Nanobody mutations against ribosomal protein bS6

The target was the small ribosomal subunit protein bS6 from Alicyclobacillaceae.

Target sequence: MHQYETMYILKSDLEAEQTSTLVSKYQNLVTEHGGEISKLEEMGKRRLAYEINHSRDGYYVLMEYSADTDFTRELERQMRIDDSVIRFLTVRVGE

Starting nanobody, numbered sequentially along the chain: EVQLVESGGGLVQPGGSLTLSCAASGFTVGEYVMAWYRQAPGKKRELVAAITRGGSTEYMDSVKGRFTISRDNAKNSVYLQMNSLRAEDTAVYYCARGRGFIGLLESWGQGTLVTVSS

Backbone model:
């Protein structure tokens, strides 16, 4: 069990119920695989504040959780194939 | 109150070195993405270097190999070591706090001026 932070961006044109369903999907994926959510923050519709050659409109969600390393691979695999997830990043937190 | 205070700027000759410091209060630097941005007169801010919660670092291409970002959690501070300085590095440098993706900034300081001139 290690501590992780995953931020993911959902398409900004999703209906509120679609967004809620996806947020619940990934939250449940963590808990169903024996992990524990320590923080879930729906940051909402956002755009990066700087012009650093990437500007991403979308619905931003931050999830802090504990899980096994194998789980993070499965999480990212599911996000990668999900047409509604336009970007994600997972970082292992602390040692 | 979240505060970021940059220091260490000044006038330096081309080829010289300078270390910028960013003292943080109101939060723990190790829990956030920390970054240095710079802004030259009449230009938009640009990312210089970033360090993630996990300790991974990123640099803009023009500073790779010359600049090093680091953090010291005990002093709650972030540093930018700048070597082999060039005139094009002249700018106001800002320390910034963000989360998740680099560029999703929540706050930044007042900046410190670096002038590289012969």
């Amino acid at each position: 069990m290690h501590q992780y932070e995953t931020m993911y961006i959902l398409k900004s044109d999703l209906e509120a119920e679609q967004t809620s369903t996806l947020v619940s999907k990934y939250q449940n994926l963590v808990t169903e695989h024996g992990g524990e959510i320590s923080k879930l923050e729906e940051m909402g519709k956002r755009r990066l504040a700087y012009e650093i050659n990437h500007s991403r409109d979308g619905y931003y969600v931050l999830m802090e959780y504990s899980a096994d390393t194998d789980f993070t691979r499965e999480l990212e695999r599911q996000m990668r194939i999900d047409d509604s997830v336009i970007r994600f990043l997972t970082v292992r937190v602390g040692e | 109150e979240v505060q970021l205070v940059e220091s260490g700027g000044g006038l330096v000759q081309p080829g010289g070195s300078l270390t910028l410091s960013c003292a943080a209060s109101g939060f723990t630097v190790g829990e956030y993405v920390m970054a240095w941005y710079r802004q030259a007169p009449g230009k938009k801010r640009e990312l210089v270097a970033a360090i993630t919660r996990g300790g991974s670092t990123e640099y803009m291409d023009s500073v790779k190999g010359r600049f090093t970002i680091s953090r010291d959690n005990a002093k709650n501070s972030v540093y930018l070591q700048m070597n082999s300085l060039r005139a094009e590095d002249t700018a106001v440098y800002y320390c910034a706090r963000g989360r998740g993706f680099i560029g999703l900034l929540e706050s930044w300081g007042q900046g410190t001026l670096v002038t590289v001139s012969s």

All structures and changes in binding described here were predicted by computation, and none was measured in an experiment.

The first design put histidine in place of the binder's Arg53 in CDR2 and, in CDR3, valine in place of Arg99, alanine in place of Phe101 and leucine in place of Gly103. The starting nanobody, which served as the baseline, had no reliable placement on the target, so the contacts of these residues were unknown. Carrying the four mutations, the binder was impaired in predicted binding. It remained unplaced, and the cost could not be divided among the changes.

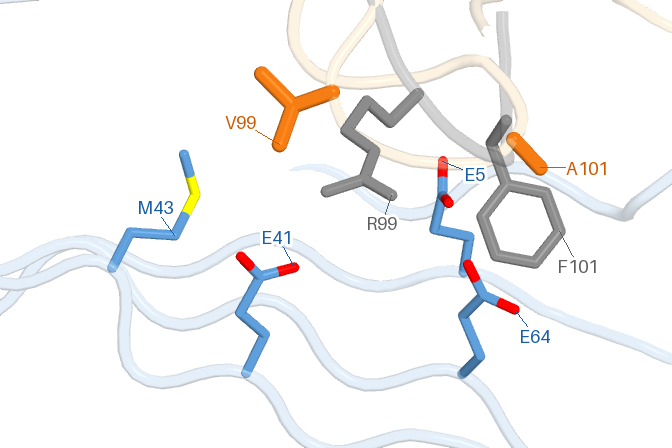
Alanine in place of Phe101 and valine in place of Arg99, with the old binder overlaid on the new pose, old side chains gray, new ones orange, and target Glu5, Glu41, Met43 and Glu64 blue. In every panel, a dashed line is a polar contact in that particular model; the text goes by what most predictions agree on, which may be fewer bonds.

The second design had glutamate in place of Gly100, a CDR3 residue with no assignable partners. Under this mutation, computed affinity went down. No dependable pose emerged, though the loop may have needed glycine's flexibility or small size.

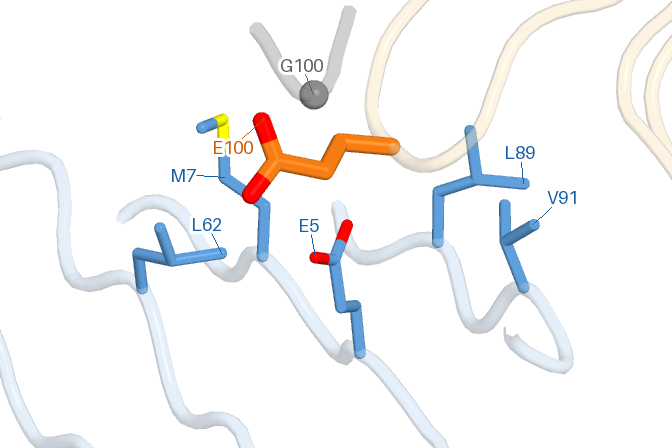
Glutamate in place of Gly100, with target Glu5, Met7 and Leu89.

The third design combined leucine in place of Arg53, tyrosine in place of Arg99, isoleucine in place of Leu104 and phenylalanine in place of Leu105, all loop positions of unknown contacts. These mutations left the modelled hold on the target looser than the baseline's. Making the loops more hydrophobic had not settled the binder on a site.

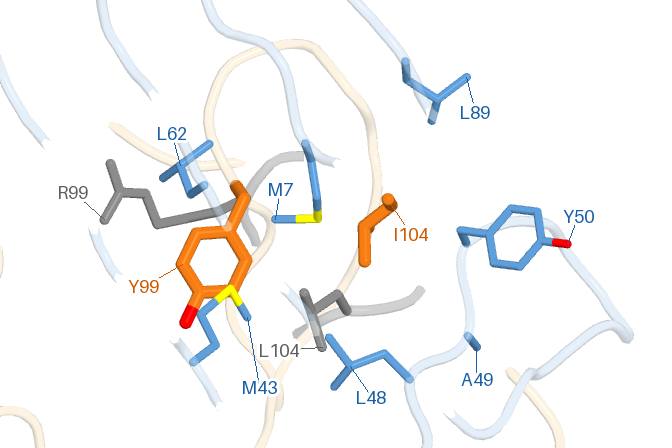
Isoleucine in place of Leu104 and tyrosine in place of Arg99, with target Met7, Met43, Leu48 and Leu62.

The fourth design had tyrosine in place of Leu104, in CDR3 of the still unplaced baseline. With this larger, aromatic side chain, the binder was predicted to bind less well. Its position stayed uncertain, so no contact explained the result.

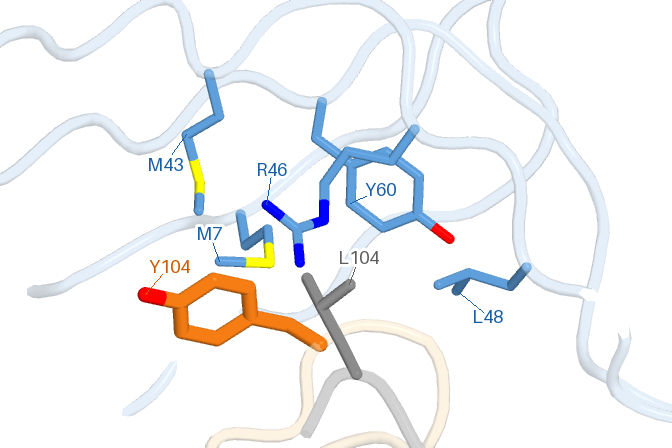
Tyrosine in place of Leu104, with target Met7, Met43, Arg46 and Tyr60.

The fifth design put histidine in place of the neighbouring Gly103, whose partners were equally undefined. Predicted affinity fell below that of the baseline. Again there was no trustworthy complex from which to read a cause.

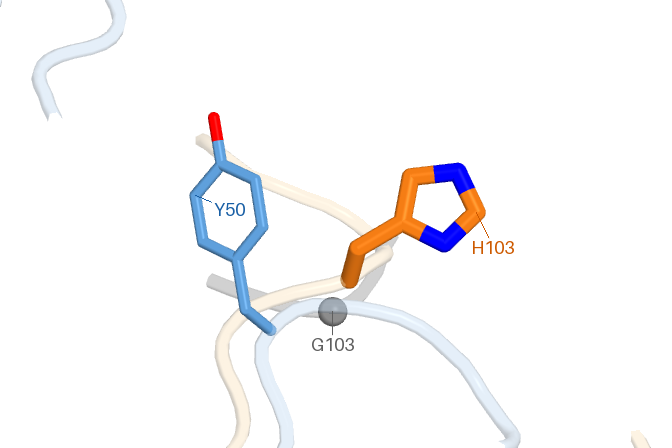
Histidine in place of Gly103, with target Tyr50 and the old binder overlaid on the new pose.

The sixth design had valine in place of Leu105, another CDR3 residue without known contacts. The mutation left the computed hold tighter, and this design became the baseline. A defined pose now appeared, in which Val105 only grazed the target's Ala49. So light a contact suggested an indirect benefit: the shorter, beta-branched side chain may have favored a loop shape that fitted the target.

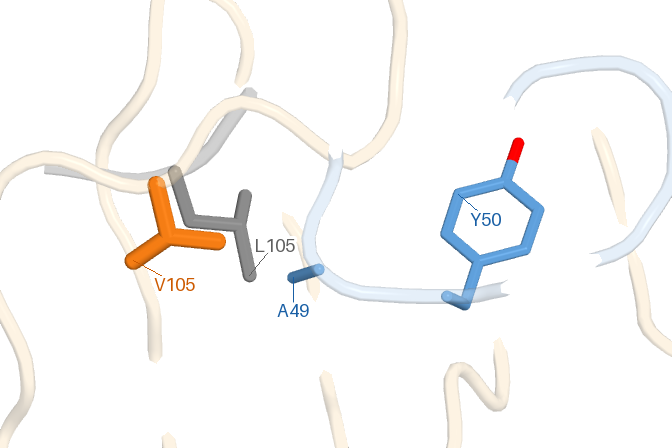
Valine in place of Leu105, with target Ala49 and Tyr50.

The seventh design put leucine in place of Ile102, which lay in CDR3 and brushed the target's Leu48, Tyr50 and His54. Carrying this isomer, the binder was severely impaired in predicted binding. The defined pose disappeared. The faint original contacts did not account for so large a loss, which may have reflected a change in loop conformation.

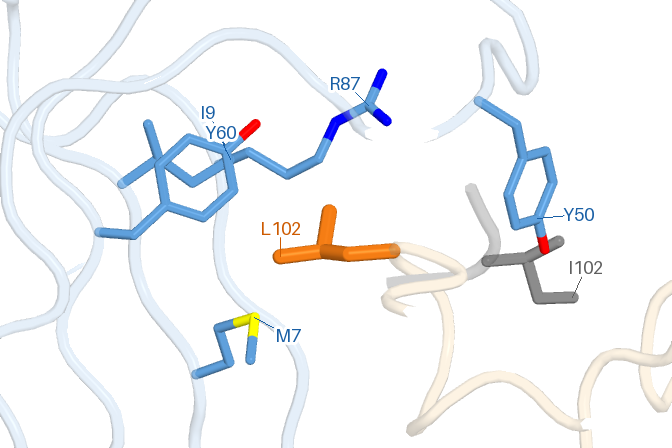
Leucine in place of Ile102, with target Met7, Ile9, Tyr50 and Tyr60.

The eighth design had lysine in place of Arg99, alanine in place of both Gly100 and Ile102, and methionine in place of Leu104. Arg99 had formed a salt bridge with target Glu41 and rested against target Leu62, while Leu104 lay against the target's Met7, Met43, Leu48 and Tyr60. The other two made only glancing contacts. Under these mutations, computed affinity dropped steeply. The binder could no longer be placed, suggesting that conserving charge and hydrophobicity was insufficient, although no single mutation could be blamed.

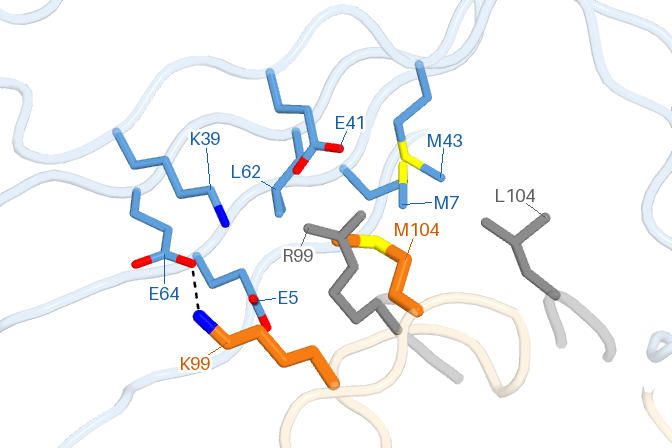
Lysine in place of Arg99 and methionine in place of Leu104, with target Met7, Lys39, Glu41 and Met43.

The ninth design put proline in place of Arg99, which paired with target Glu41 despite the nearby positive charge of target Lys39. This left the modelled hold far looser than the baseline's. No reliable pose survived. Proline cannot form a salt bridge and also restricts the backbone, and either effect could have contributed.

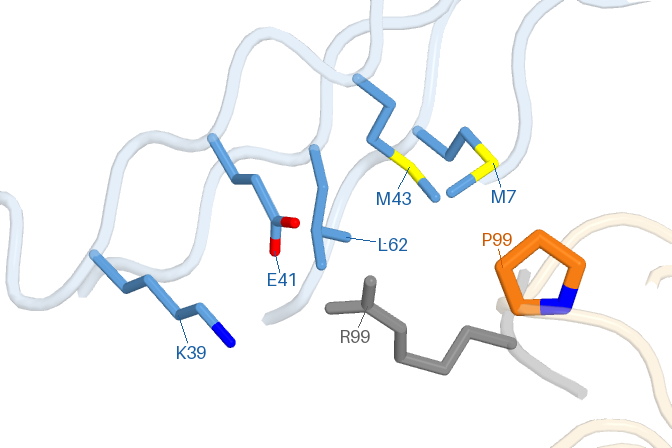
Proline in place of Arg99, with target Lys39, Glu41 and Leu62.

The tenth design combined arginine in place of Thr57, proline in place of both Arg99 and Gly100, and glycine in place of Val105. Thr57, in CDR2, had no lasting contact. Arg99 supplied the salt bridge, Gly100 skimmed target Glu5, Met7 and Leu89, and Val105 grazed target Ala49. With these mutations, the binder was greatly weakened in predicted binding. Its placement became uncertain, plausibly because the ion pair was lost while the flexibility of CDR3 was redistributed.

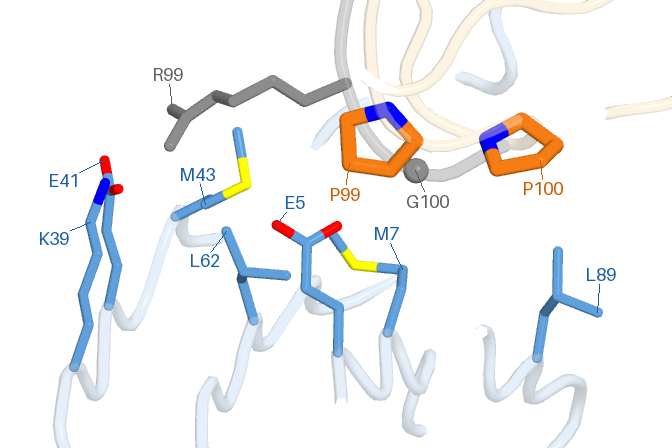
Proline in place of both Arg99 and Gly100, with target Glu5, Met7, Glu41 and Leu89.

The eleventh design had glycine in place of Arg99, valine in place of Ile102, aspartate in place of Gly103 and phenylalanine in place of Leu104. Besides the salt bridge and hydrophobic contacts already described, this stretch made a main-chain hydrogen bond from Gly103 to the backbone of target Ala49. Expected affinity went down sharply. With no credible pose, the effects could not be separated, though removal of Arg99 was a likely contributor.

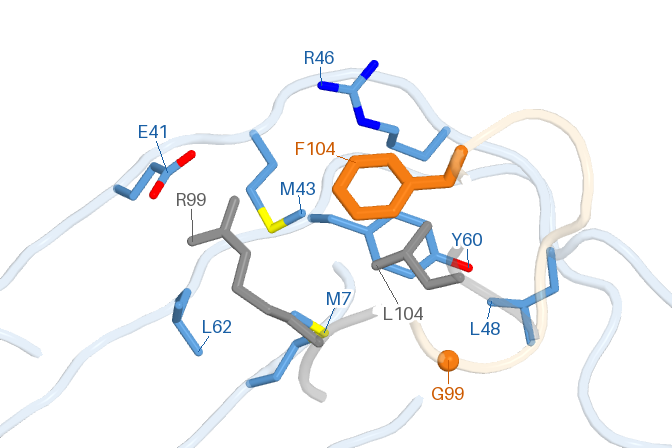
Phenylalanine in place of Leu104 and glycine in place of Arg99, overlaid on the baseline pose, with target Met7, Glu41, Met43 and Tyr60.

The twelfth design put tyrosine in place of Leu104, this time alongside Val105. The leucine had rested on the target's Met7, Met43, Leu48 and Tyr60. The mutation tightened the predicted hold and was carried into the baseline. Tyr104 kept the contacts with both methionines and Tyr60, and exchanged target Leu48 for Arg46, to which it also made a hydrogen bond. The binder's Val105 and Trp108 settled against target Ala49. Tyrosine probably suited this hydrophobic patch with a polar rim because it offers both a ring and a hydroxyl. The same mutation had been unfavorable beside Leu105, so its value depended on its neighbour.

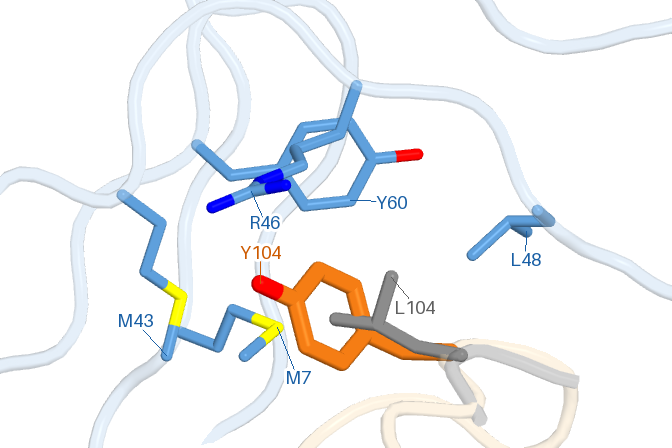
Tyrosine in place of Leu104, with target Met7, Met43, Arg46, Leu48 and Tyr60.

The thirteenth design had tyrosine in place of Thr52, a CDR2 residue that made no persistent contact. Carrying it, the binder was impaired in computed binding relative to the new baseline. The ring only just reached the target's Leu89 and Val91, perhaps burying too little surface to repay its bulk.

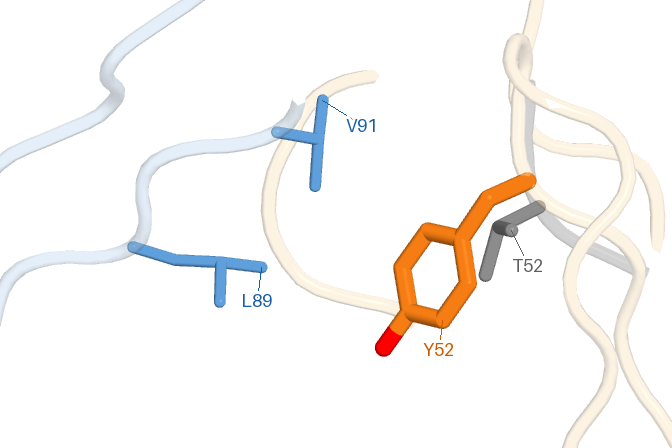
Tyrosine in place of Thr52, with target Leu89 and Val91.

The fourteenth design combined arginine in place of Thr57, tryptophan in place of Phe101, leucine in place of Ile102 and leucine in place of Tyr104. Phe101 had nestled among the target's Met7, Ile9, Tyr60, Arg87, Phe88 and Leu89, and Tyr104 held the hydrogen bond to target Arg46. Ile102 brushed target Leu48, while Thr57 had no regular partner. Under these mutations, predicted affinity fell a long way. The pose was lost. Tryptophan may have crowded the phenylalanine site, but both leucines had already compared poorly with the residues they displaced.

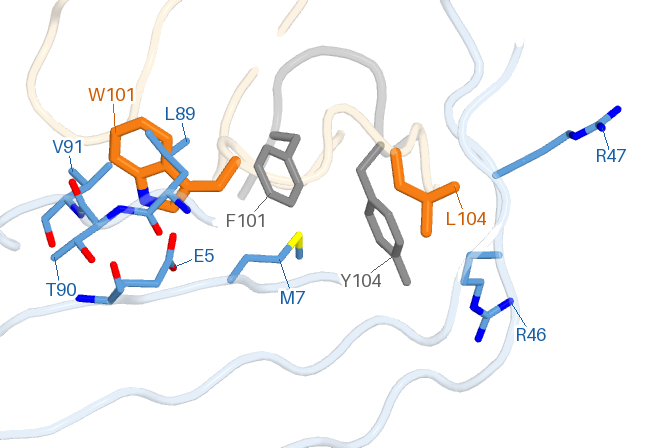
Tryptophan in place of Phe101 and leucine in place of Tyr104, overlaid on the baseline pose, with target Met7, Arg46, Leu89 and Val91.

The fifteenth design had lysine in place of Arg99, alanine in place of Gly100, tyrosine in place of Phe101 and leucine in place of Val105. On the target, the first of these residues had paired with Glu41, the next two met the surface around Met7 and Leu89, and the last leaned on Ala49. The mutations left the modelled hold much looser. No clear placement remained. Each exchange was chemically modest, but together they may have disturbed a closely fitted loop, and one reversed the earlier gain at position 105.

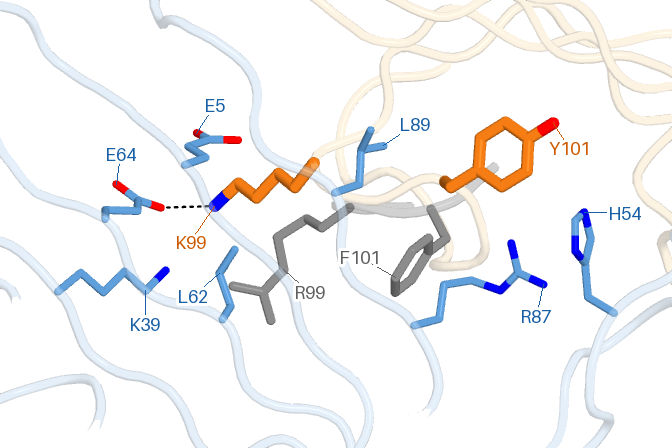
Tyrosine in place of Phe101 and lysine in place of Arg99, with target Lys39, Leu62, Arg87 and Leu89.

The sixteenth design put threonine in place of Val33 in CDR1, tyrosine in place of Thr52, proline in place of Ile102 and histidine in place of Gly103. Val33 and Thr52 had no stable contacts, Ile102 grazed target Leu48, and Gly103 made the backbone hydrogen bond to target Ala49. Carrying all four mutations, the binder was improved in predicted binding and became the baseline.

The pose shifted. His103 lay against target Ser55 and Tyr60, hydrogen bonding to the latter, and Tyr52 now sat firmly on target Leu89 and Val91. Thr33 and Pro102 had no consistent partners. The binder's Arg71 gained a salt bridge to target Glu95, and Arg99 reached target Met43. In exchange, the binder's Leu47, Phe101 and Val105 lost their packing with target Tyr50, Tyr60 and Ala49, respectively. Tyr52 and His103 had each been unfavorable alone in earlier backgrounds. Proline may have reshaped CDR3 so that both could fit, but no design isolated its effect.

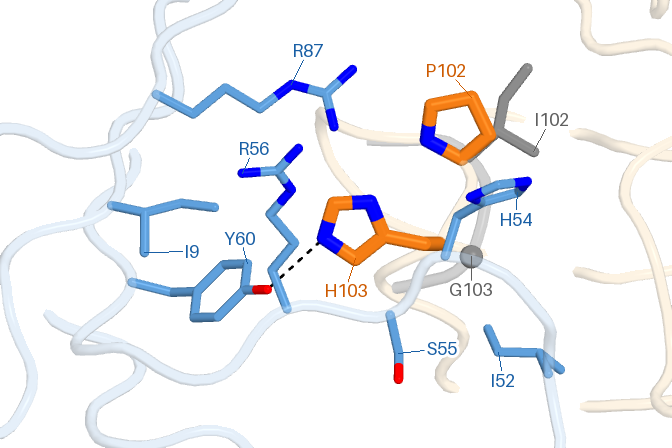
Histidine in place of Gly103 and proline in place of Ile102, with target His54, Ser55, Tyr60 and Arg87.

The seventeenth design had tyrosine in place of Arg99, which still bridged to target Glu41, near Lys39, and lay along target Met43. Under this mutation, computed affinity went down steeply. The binder lost its defined position, suggesting that a large neutral ring could not stand in for arginine's charge and flexible reach.

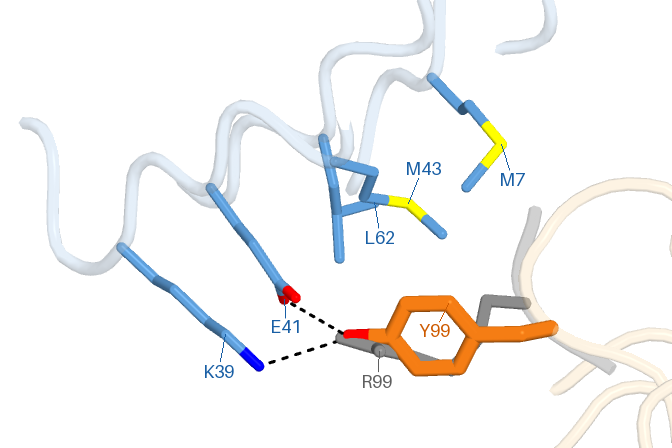
Tyrosine in place of Arg99, with target Lys39, Glu41 and Met43.

The eighteenth design put glutamine in place of Tyr104, which in the shifted pose covered target Met7, Met43 and Tyr60. The mutation left the predicted hold far looser than the baseline's. No dependable pose remained. Leucine and tyrosine had both occupied this patch, so glutamine probably offered too little nonpolar surface.

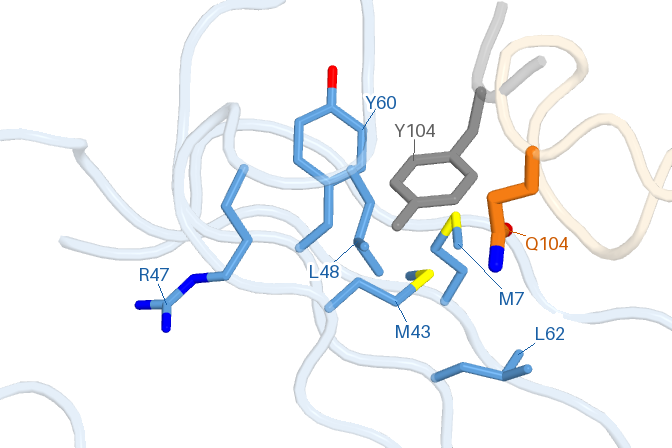
Glutamine in place of Tyr104, with target Met7, Met43 and Tyr60.

The sixteenth design was the best overall, with predicted binding far better than that of the starting nanobody and an interface modelled with moderate confidence. It carried Thr33, Tyr52, Pro102, His103, Tyr104 and Val105.

Final sequence: EVQLVESGGGLVQPGGSLTLSCAASGFTVGEYTMAWYRQAPGKKRELVAAIYRGGSTEYMDSVKGRFTISRDNAKNSVYLQMNSLRAEDTAVYYCARGRGFPHYVESWGQGTLVTVSS

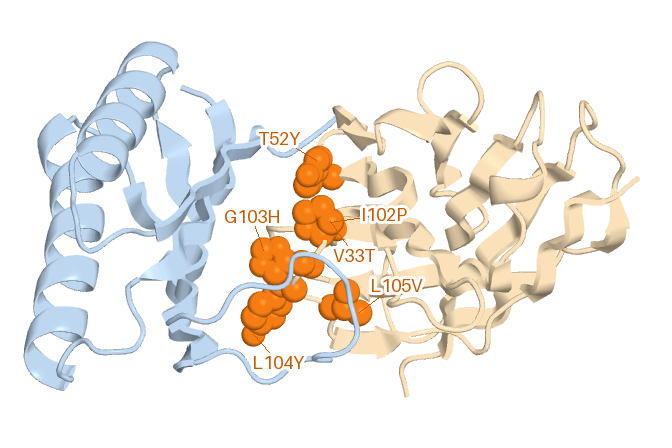
The whole final complex, with the target pale blue, the binder pale orange and the side chains that differ from the start as orange spheres.

The predictions favored a binder whose CDR3 covered the hydrophobic face of the target's strands: phenylalanine at 101 against target Met7, Ile9, Arg87, Phe88 and Leu89, and tyrosine at 104 against target Met7, Met43 and Tyr60. Around this core they favored arginines facing target glutamates, with Arg99 at Glu41, Arg53 at Glu5 and Glu64, and Arg71 at Glu95. Of these binder positions, only 99 and 104 were tested singly. The framework extended the interface, with Tyr37 and Trp108 on target Ile52, Lys44 on target Glu51, and the Arg45 backbone hydrogen bonded to target Glu51 and Asn53.

The predictions also favored valine at 105, apparently for loop shape, and Thr33, Tyr52, Pro102 and His103 as a set. They disfavored glutamine at 104, leucine at 102, and every design that replaced Arg99, Gly100 or Phe101. Tyrosine at 52 or 104 and histidine at 103 were favored only in suitable company, so a mutation rejected in one background was worth reconsidering once the loop had changed.